# Editing a nanobody against a HIT family protein

The target is a HIT family protein from Ligilactobacillus acidipiscis.

Target sequence: MCLFCQIIAHQIPSYKIWEGETTLIILDNAQDMNYHMLIMPKKHVTNIMACDQETLSHLIKVIQMISNHCIDHGFTGVNILNANGKAAGQLIQHLHFHLLARKNGWY

Starting nanobody, numbered sequentially along the chain: QVQLVESGGGLVQAEGSLRLSCLVSGDISSFDNMGWYRQAPGKQREFVARIITLFFKDYADSVRGRFTISKDNSKKTLYLQMGSLQPEDTAVYYCRLGLVPSYWGQGTQVTVSS

In silico complex, binder last:
């Protein structure tokens, strides 16, 4: 059972930001001025290539929802990052998106 | 088990340079979130720099342009090249791997004198 599956099954504590029927958002516990969130399906899907279109479409809607929430609450931008496969640096083989909410940025 | 060992800290004059290293041992063969954090006396620990996946590098505003994060997967080592150091950079620097759970090193002291 992967780390995210254990979190979804309440076997490990997490900082849940939002939980829907099929999707979970958790916060990285090493807090800084720019928030780092993880968005993932609750079912175990290895990567984007293994994800069905309905699940992926819902994930994108949730990512948009939380991005809009960040903008509404004083953030000025978001980064959305996703790695698929070991060669791309995917450590945990459960599909997830990193969202970095930013108030100050690259300038 | 995963262990993180920082090295390369020390005393350096203002405007000087220092390179921190973090050696990762254990059974993790690829790293999708690694970073450096620091804590000055009497202050909260703060973010310094991170690499997410293989390519995305992110920096705190206070160090952008002066510090460079990098890693060498073959040596299982994360680096922080610190340039144009100022007394405000004085802190214990910690290496971190992962998200939840996180793995932390014990820290290495960096002291910048004027």
């Amino acid at each position: 059972m992967c780390l995210f599956c254990q979190i979804i099954a309440h076997q490990i504590p997490s900082y849940k930001i939002w939980e829907g029927e099929t999707t979970l958002i958790i916060l990285d516990n090493a807090q800084d001025m720019n928030y780092h969130m993880l968005i993932m399906p609750k079912k175990h899907v290895t990567n984007i290539m293994a994800c069905d279109q309905e699940t992926l479409s819902h994930l994108i809607k949730v990512i948009q929802m939380i991005s809009n929430h960040c903008i509404d609450h004083g953030f000025t931008g978001v980064n959305i990052l996703n790695a698929n496969g070991k060669a791309a640096g995917q450590l945990i083989q459960h599909l997830h998106f990193h969202l970095l909410a930013r108030k100050n940025g690259w300038y | 088990q995963v262990q993180l060992v920082e090295s390369g800290g020390g005393l350096v004059q203002a405007e000087g340079s220092l390179r921190l290293s973090c050696l990762v041992s254990g059974d993790i063969s690829s790293f999708d979130n690694m970073g450096w954090y620091r804590q000055a006396p009497g202050k909260q620990r703060e973010f310094v720099a991170r690499i997410i996946t293989l390519f995305f590098k992110d920096y705190a505003d206070s160090v952008r342009g002066r510090f460079t994060i990098s890693k060498d997967n073959s040596k299982k080592t994360l680096y922080l090249q610190m340039g144009s150091l100022q007394p405000e950079d004085t802190a214990v620097y910690y290496c971190r791997l992962g998200l939840v759970p996180s793995y932390w090193g014990q820290g290495t002291q960096v002291t910048v004198s004027s």

Every structure and effect on binding described here is computed, and none is measured.

## CDR2 and the target's strands

Round 1 tests I52V/F56L/S102A, and predicted binding moves sharply downward. In the starting binder, I52 rests against the target's H36, L81, H98 and L100, while F56 covers target N79, L81, L100 and W106. Binder S102 only grazes target N29. The variant cannot be placed reliably, so its contacts are unknown. Shrinking neighboring hydrophobic side chains may leave this patch underfilled, though no edit is isolated. The starting binder remains the current lead.

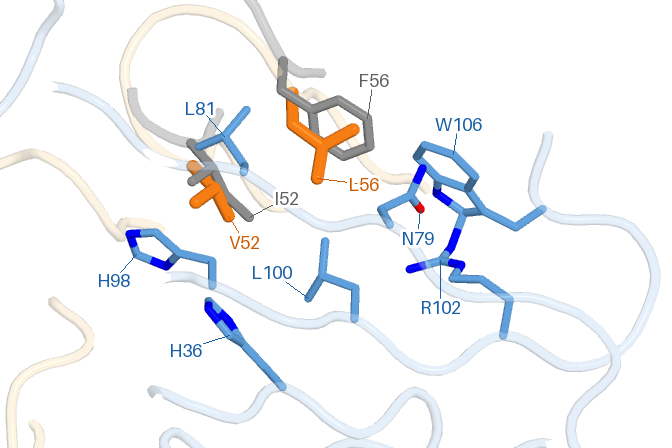
F56L and I52V near target H36, L81, H98 and L100, with old side chains gray, new ones orange and target residues blue. Each close-up shows one of several predicted models, with close polar atoms joined by dashes; the description keeps to bonds found in a majority of the models.

## CDR1 and its surroundings

In round 2, the binder with F31Y is predicted to match the current lead. F31 has no stable contact, and tyrosine only brushes the target's L91. The added hydroxyl seems to find no partner, and the edit is dropped.

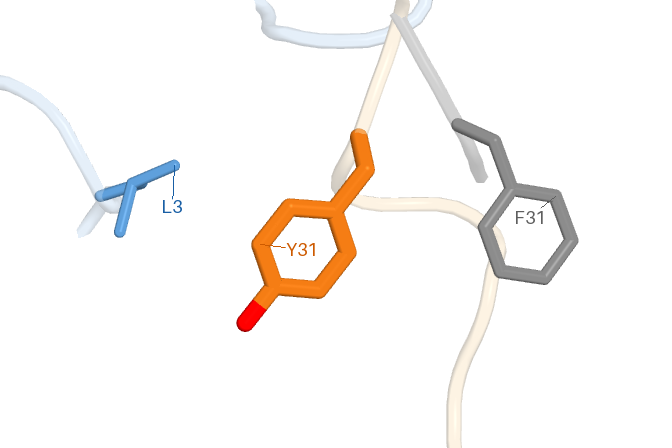
F31Y near target L3, with the old binder superimposed on the new pose.

Round 3 evaluates S29D, which neither helps nor hurts predicted binding. The serine has no lasting contact, and aspartate comes just within reach of the target's K86. Opposite charges at an exposed edge often contribute little, since water already satisfies both. The lead is unchanged.

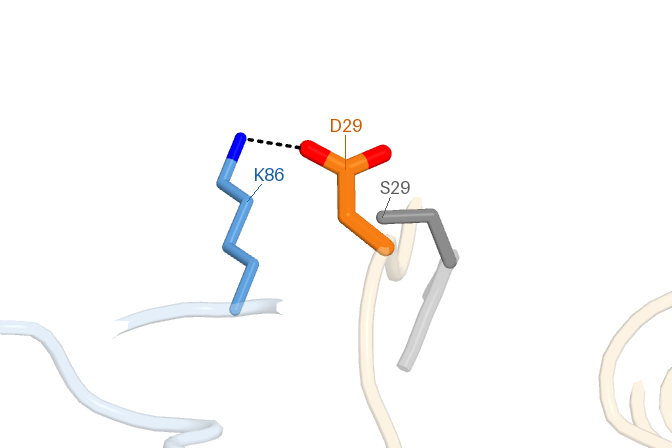
S29D beside target K86.

## Where CDR1 and CDR2 meet the target

Round 4 brings D32E/T53N, and predicted binding moves sharply upward. The binder's D32 simply lies against target L91. Glutamate, one carbon longer, hydrogen bonds to the backbone of target L91 and I92 and to target H96 and H98. In CDR2, T53 touches target A83, whereas N53 also reaches G89, bonding to its backbone and to H98. Nearby, binder N33 gains a hydrogen bond to target D28.

Both new side chains appear to have the reach and polarity to engage the target's exposed loop backbone and histidines. The credit belongs to the pair, which enters the current lead.

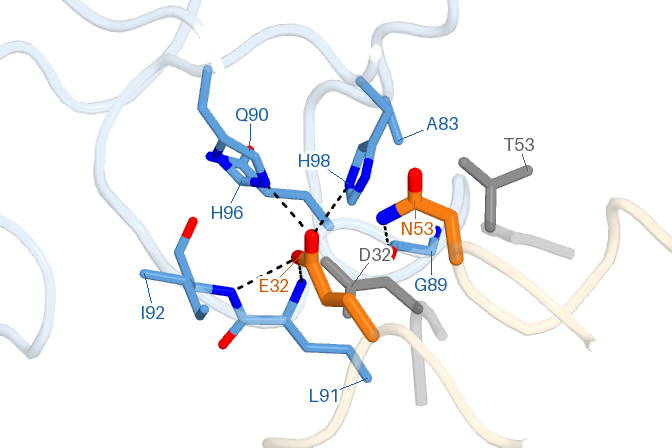
D32E and T53N among target A83, G89, L91, I92, H96 and H98.

In round 5, the binder with I52F is predicted to underperform the current lead by a wide margin. No dependable pose emerges to replace isoleucine's fit against target H36, L81, H98 and L100. Phenylalanine is also hydrophobic, so the likely problem is shape: a broad, rigid ring may not fit there. I52 stays.

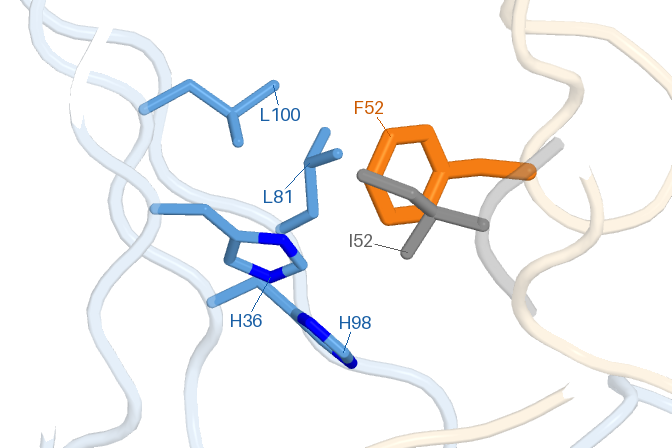
I52F against target H36, L81, H98 and L100.

Round 6 evaluates E32L/N53T/D58T, which badly hurts predicted binding. The edits remove the groups that bond to the target's G89–I92 loop and histidines, along with binder D58's salt bridge to target R102. The complex is too uncertain to show new contacts. Losing these polar anchors together is a plausible cause, and the set is discarded.

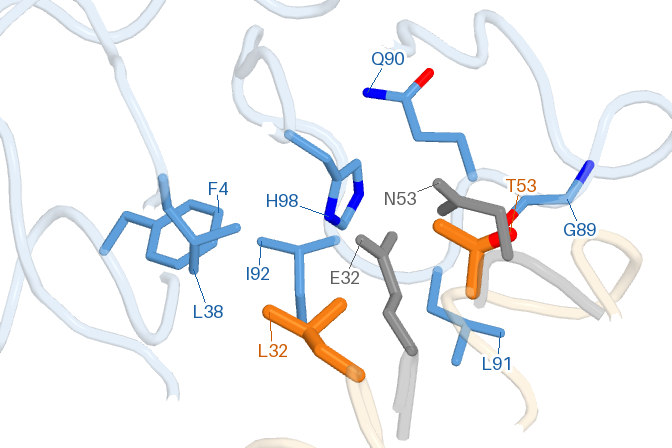
E32L and N53T near target G89, Q90, L91, I92 and H98.

## CDR3 and the central contacts

Round 7 tries P101I in CDR3, and predicted binding moves upward. In the current lead, P101 has no consistent partner, while isoleucine reaches the target's I12. Binder L99 also gains contact with target H98, and E32 with target Q90, though a few contacts elsewhere fade. A branched hydrocarbon suits the nonpolar I12, and removing proline may also let the loop settle. The edit is carried forward.

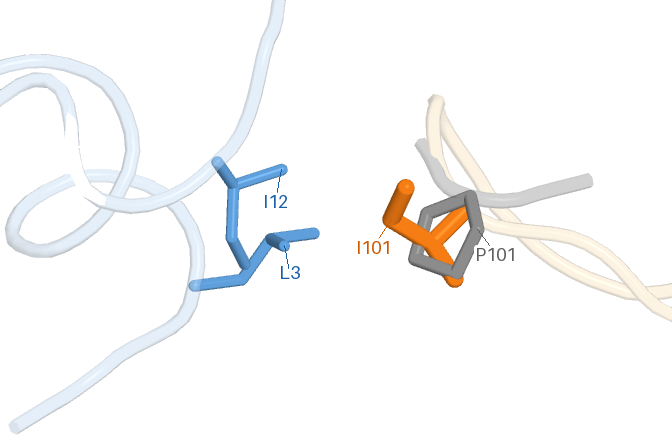
P101I near target L3 and I12.

In round 8, the binder with E32I/I52V/I101P is predicted to fall far short of the current lead. I32 touches target L38 and L91 but cannot form glutamate's hydrogen bonds. V52 keeps target H36, H98 and L100 but loses L81, and P101 gives up target I12. The last edit undoes a known predicted gain, and the others probably add to the cost. None is kept.

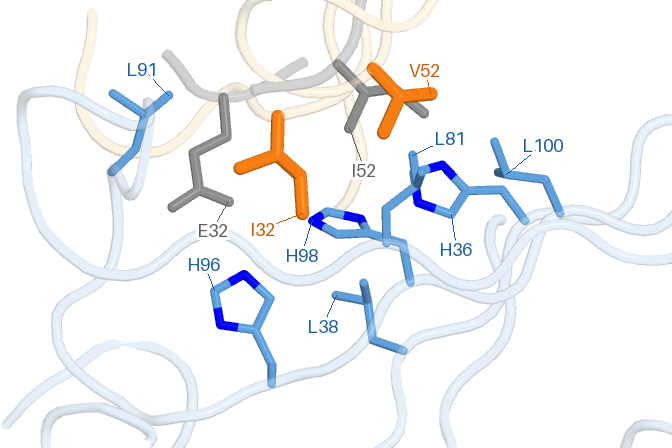
E32I and I52V near target H36, L38, L81, L91, H98 and L100.

Round 9 evaluates L99Q, which hurts predicted binding. Leucine nestles against the target's I92 and H98. Glutamine loses both contacts, and the residue instead forms a backbone-to-backbone hydrogen bond with target N29. That bond apparently cannot repay the loss of well-fitted nonpolar surface, so L99 remains.

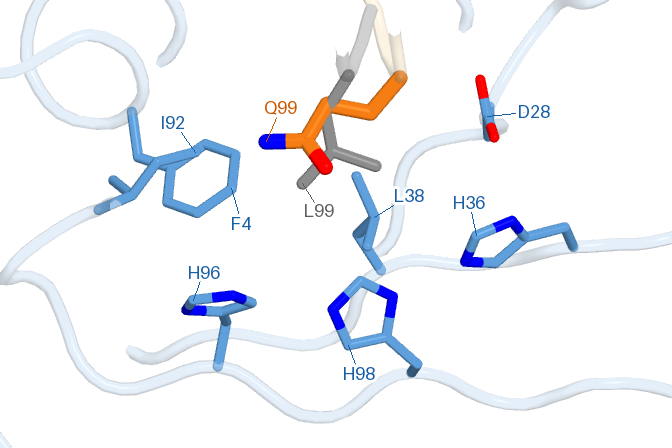
L99Q near target D28, H36, L38, I92 and H98.

Round 10 combines F56S/K57V/V100Y, and predicted binding moves steeply downward. S56 hydrogen bonds to target R102 but abandons phenylalanine's contacts with N79, L81 and L100. Binder position 57 is marginal as either lysine or valine. Y100 keeps valine's contacts with target I7 and D28 and adds others, including bonds to the backbone of P13 and S14.

More contacts at one position do not guarantee a better design. Losing the F56 ring may contribute, as may the bulky tyrosine, since binder E32 and N53 also lose contacts. The lead stands.

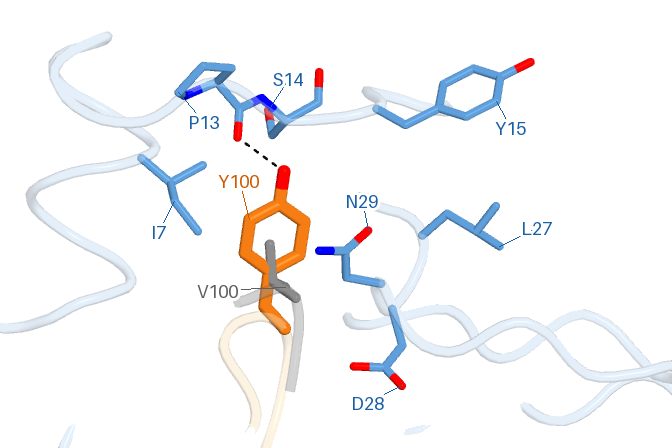
V100Y among target I7, P13, S14, D28 and N29.

## The CDR2 flank and the polar contacts

In round 11, the binder with Y59M is predicted to perform on a par with the current lead. Tyrosine skims the target's N34 and R102, and methionine skims only R102. This peripheral side chain seems to carry little of the interface, and the edit is not adopted.

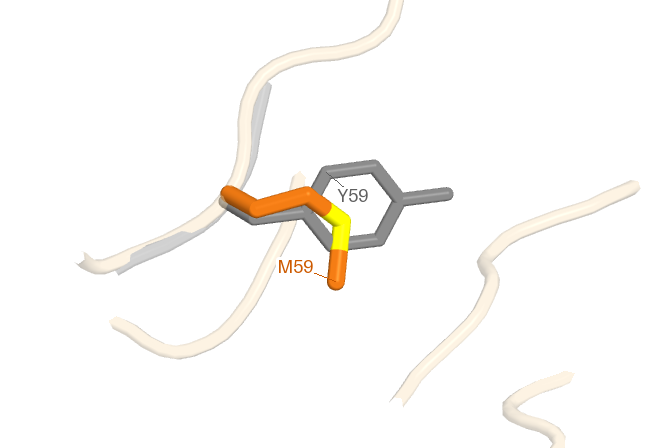
Y59M, with no target residue close enough to be drawn.

Round 12 evaluates N33E/N53D/L99K, which greatly hurts predicted binding. E33 replaces a hydrogen bond to target D28 with a nearby like charge. D53 bonds to target H98 but loses the G89 backbone, perhaps because aspartate lacks asparagine's amide donor. K99 retains target I92 but loses H98. Each new charge is a plausible liability, and all are discarded.

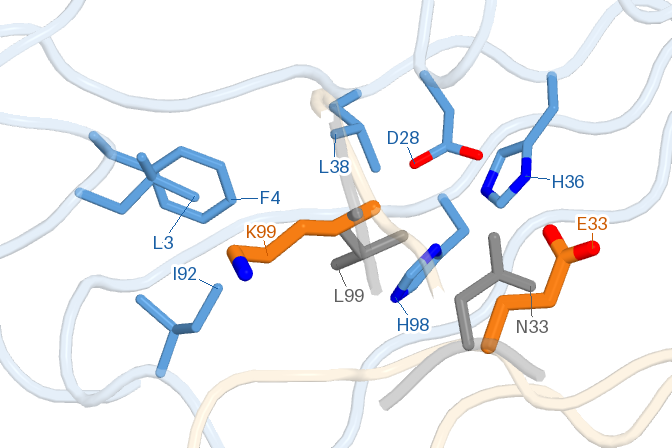
L99K and N33E near target D28, I92 and H98.

Round 13 tests D58W, and predicted binding moves far downward. The salt bridge to the target's R102 disappears, and tryptophan makes only glancing contact with N34 and R102. Binder N53 also loses its hold on target A83 and G89. The result suggests that a small acid suits this spot, although the ring's bulk may matter as much as the missing charge. D58 stays.

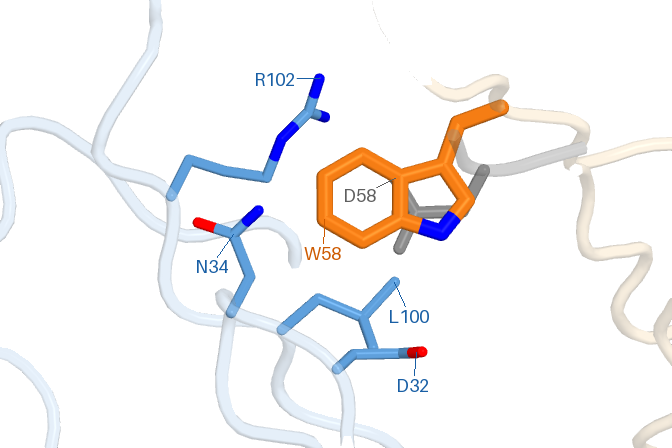
D58W near target D32, N34, L100 and R102.

In round 14, the binder with E32K/L99F is predicted to trail the current lead badly. K32 bonds to the backbone of target K86 and Q90 in place of L91, I92 and the H96 side chain. F99 trades target I92 for H36 and L38, keeping H98. Binder R50 also loses a salt bridge to the target's D32. Lysine cannot accept hydrogen bonds as glutamate does, which may shift the fit, but the ring could share the blame. Neither edit is kept.

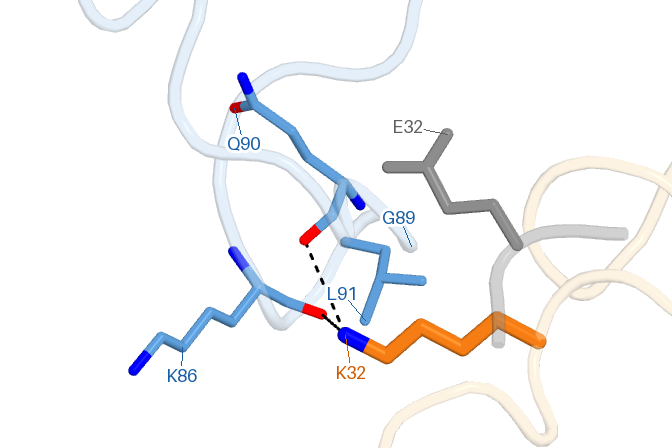
E32K near target K86, G89, Q90 and L91, with the old binder superimposed on the new pose.

## The rims of CDR1 and CDR2

Round 15 evaluates S30R/N33S/L54G, which helps predicted binding. R30, like serine, only brushes target L91. S33 gives up the bond to target D28, and G54 gives up contact with target G89. Elsewhere, binder R50 gains a hydrogen bond to target H36, while binder R96 bonds to the target's D28 backbone and touches N29.

The edited residues' own contacts do not explain the gain. Smaller side chains may let their neighbors settle more closely. The whole set enters the current lead.

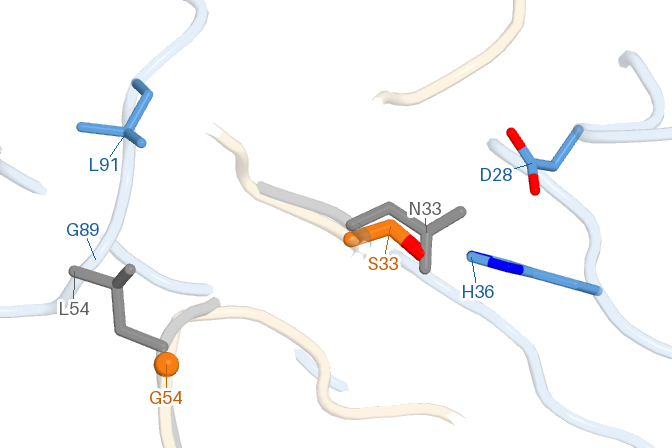
N33S and L54G near target D28, H36, G89 and L91.

Round 16 tries R30L, and predicted binding moves in neither direction. Both side chains merely graze the target's L91. This suggests that arginine's charge was not essential to the preceding gain. The lead keeps R30.

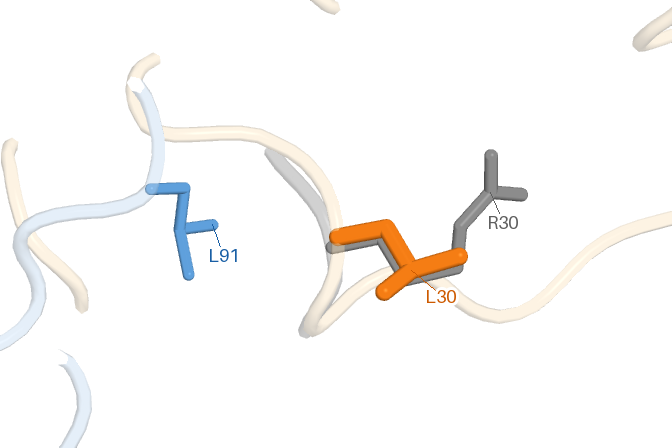
R30L beside target L91.

## The CDR2 face and its neighbors

In round 17, the binder with I52P/Y59K/L99I is predicted to underperform the current lead severely. Proline has only faint contact with isoleucine's partners, target H36, L81, H98 and L100. I99 touches target L38 instead of I92 and H98, while K59 just reaches target R102 from a previously idle position. The losses at 52 and 99 are the likelier causes, suggesting that even a leucine isomer may fit differently. The set is dropped.

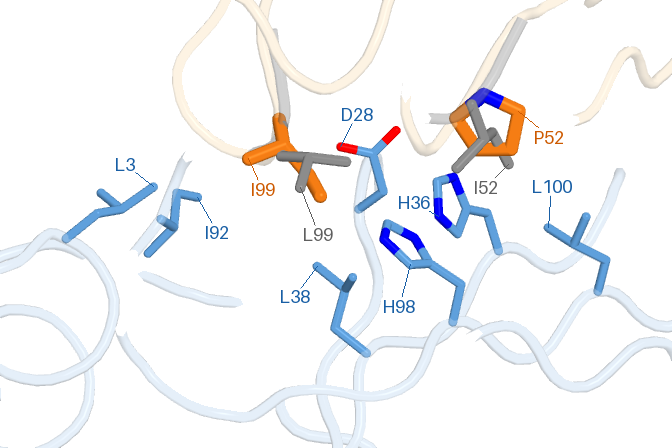
L99I and I52P near target H36, L38, I92, H98 and L100.

Round 18 evaluates S29G/R50Q/Y59P, which leaves predicted binding about the same. Binder positions 29 and 59 remain marginal, near target L91 and R102 respectively. Q50 preserves arginine's hydrogen bond to target H36, though with less surface contact. A neutral polar side chain therefore seems adequate at 50 in this combination. The lead is unchanged.

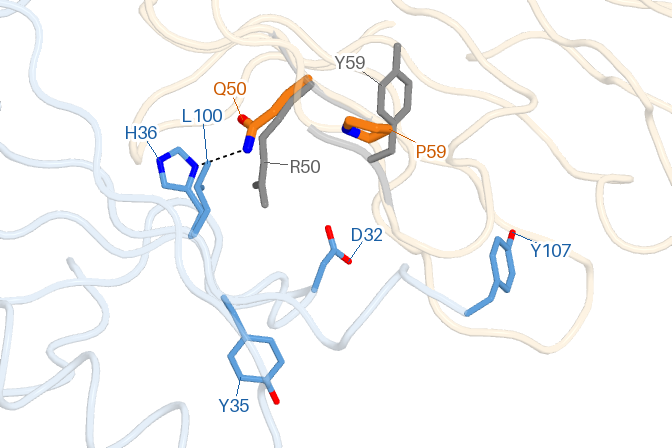
R50Q and Y59P near target D32, Y35, H36 and L100.

Round 19 tests F56G, and predicted binding moves downward. Glycine has no side chain to cover the target's N79, L81 and L100. Binder F55 picks up contacts with target L81 and W106, which may soften the loss. Here the edit stands alone, supporting a real role for the ring in the model. F56 stays.

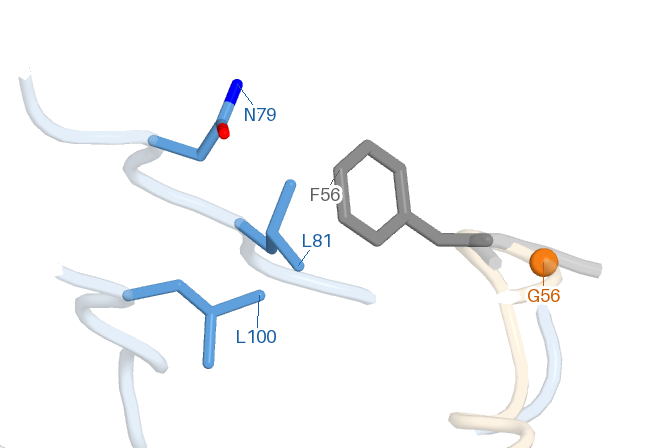
F56G near target N79, L81 and L100.

## What the target wants

The best design is the lead from round 15, carrying S30R/D32E/N33S/T53N/L54G/P101I. It is predicted to bind far better than the starting nanobody, with a confidently modelled interface.

Final sequence: QVQLVESGGGLVQAEGSLRLSCLVSGDISRFESMGWYRQAPGKQREFVARIINGFFKDYADSVRGRFTISKDNSKKTLYLQMGSLQPEDTAVYYCRLGLVISYWGQGTQVTVSS

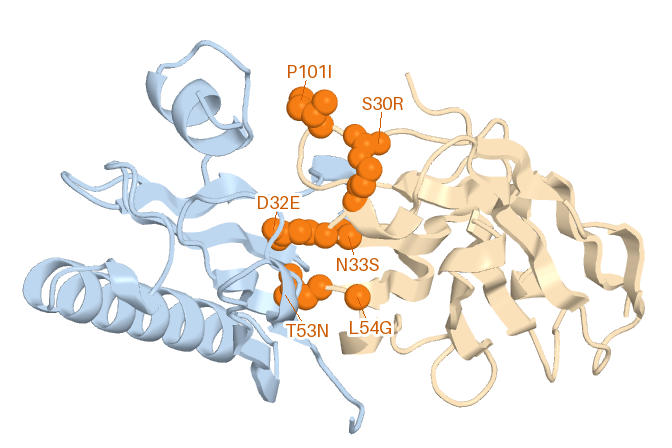
The final complex, with the target pale blue, the binder pale orange and side chains that differ from the start as orange spheres.

The predictions favor closely fitted hydrophobic side chains on the target's strands. Binder I52 fits against H36, L81, H98 and L100, with the F56 ring beside it over N79, L81 and L100. In CDR3, L99 meets target I92 and H98, while V100 and I101 reach target I7 and I12.

Around these, the predictions favor specific polar partners: binder E32 for the target's L91–I92 backbone and H96, an amide at 53 for the G89 backbone, and an acid at 58 for R102. Binder R96 pairs with target D28, though it is never varied, and position 50 offers target H36 a hydrogen bond. Small residues at 33 and 54 are favored as part of a group, while binder positions 29, 30, 31 and 59 appear tolerant.

The predictions argue against enlarging position 52, stripping the ring from 56, putting a bulky aromatic at 58 or making 99 polar. Combined edits also caution against shrinking 52, placing a hydrophobic or positive side chain at 32, and setting an acid beside the target's D28.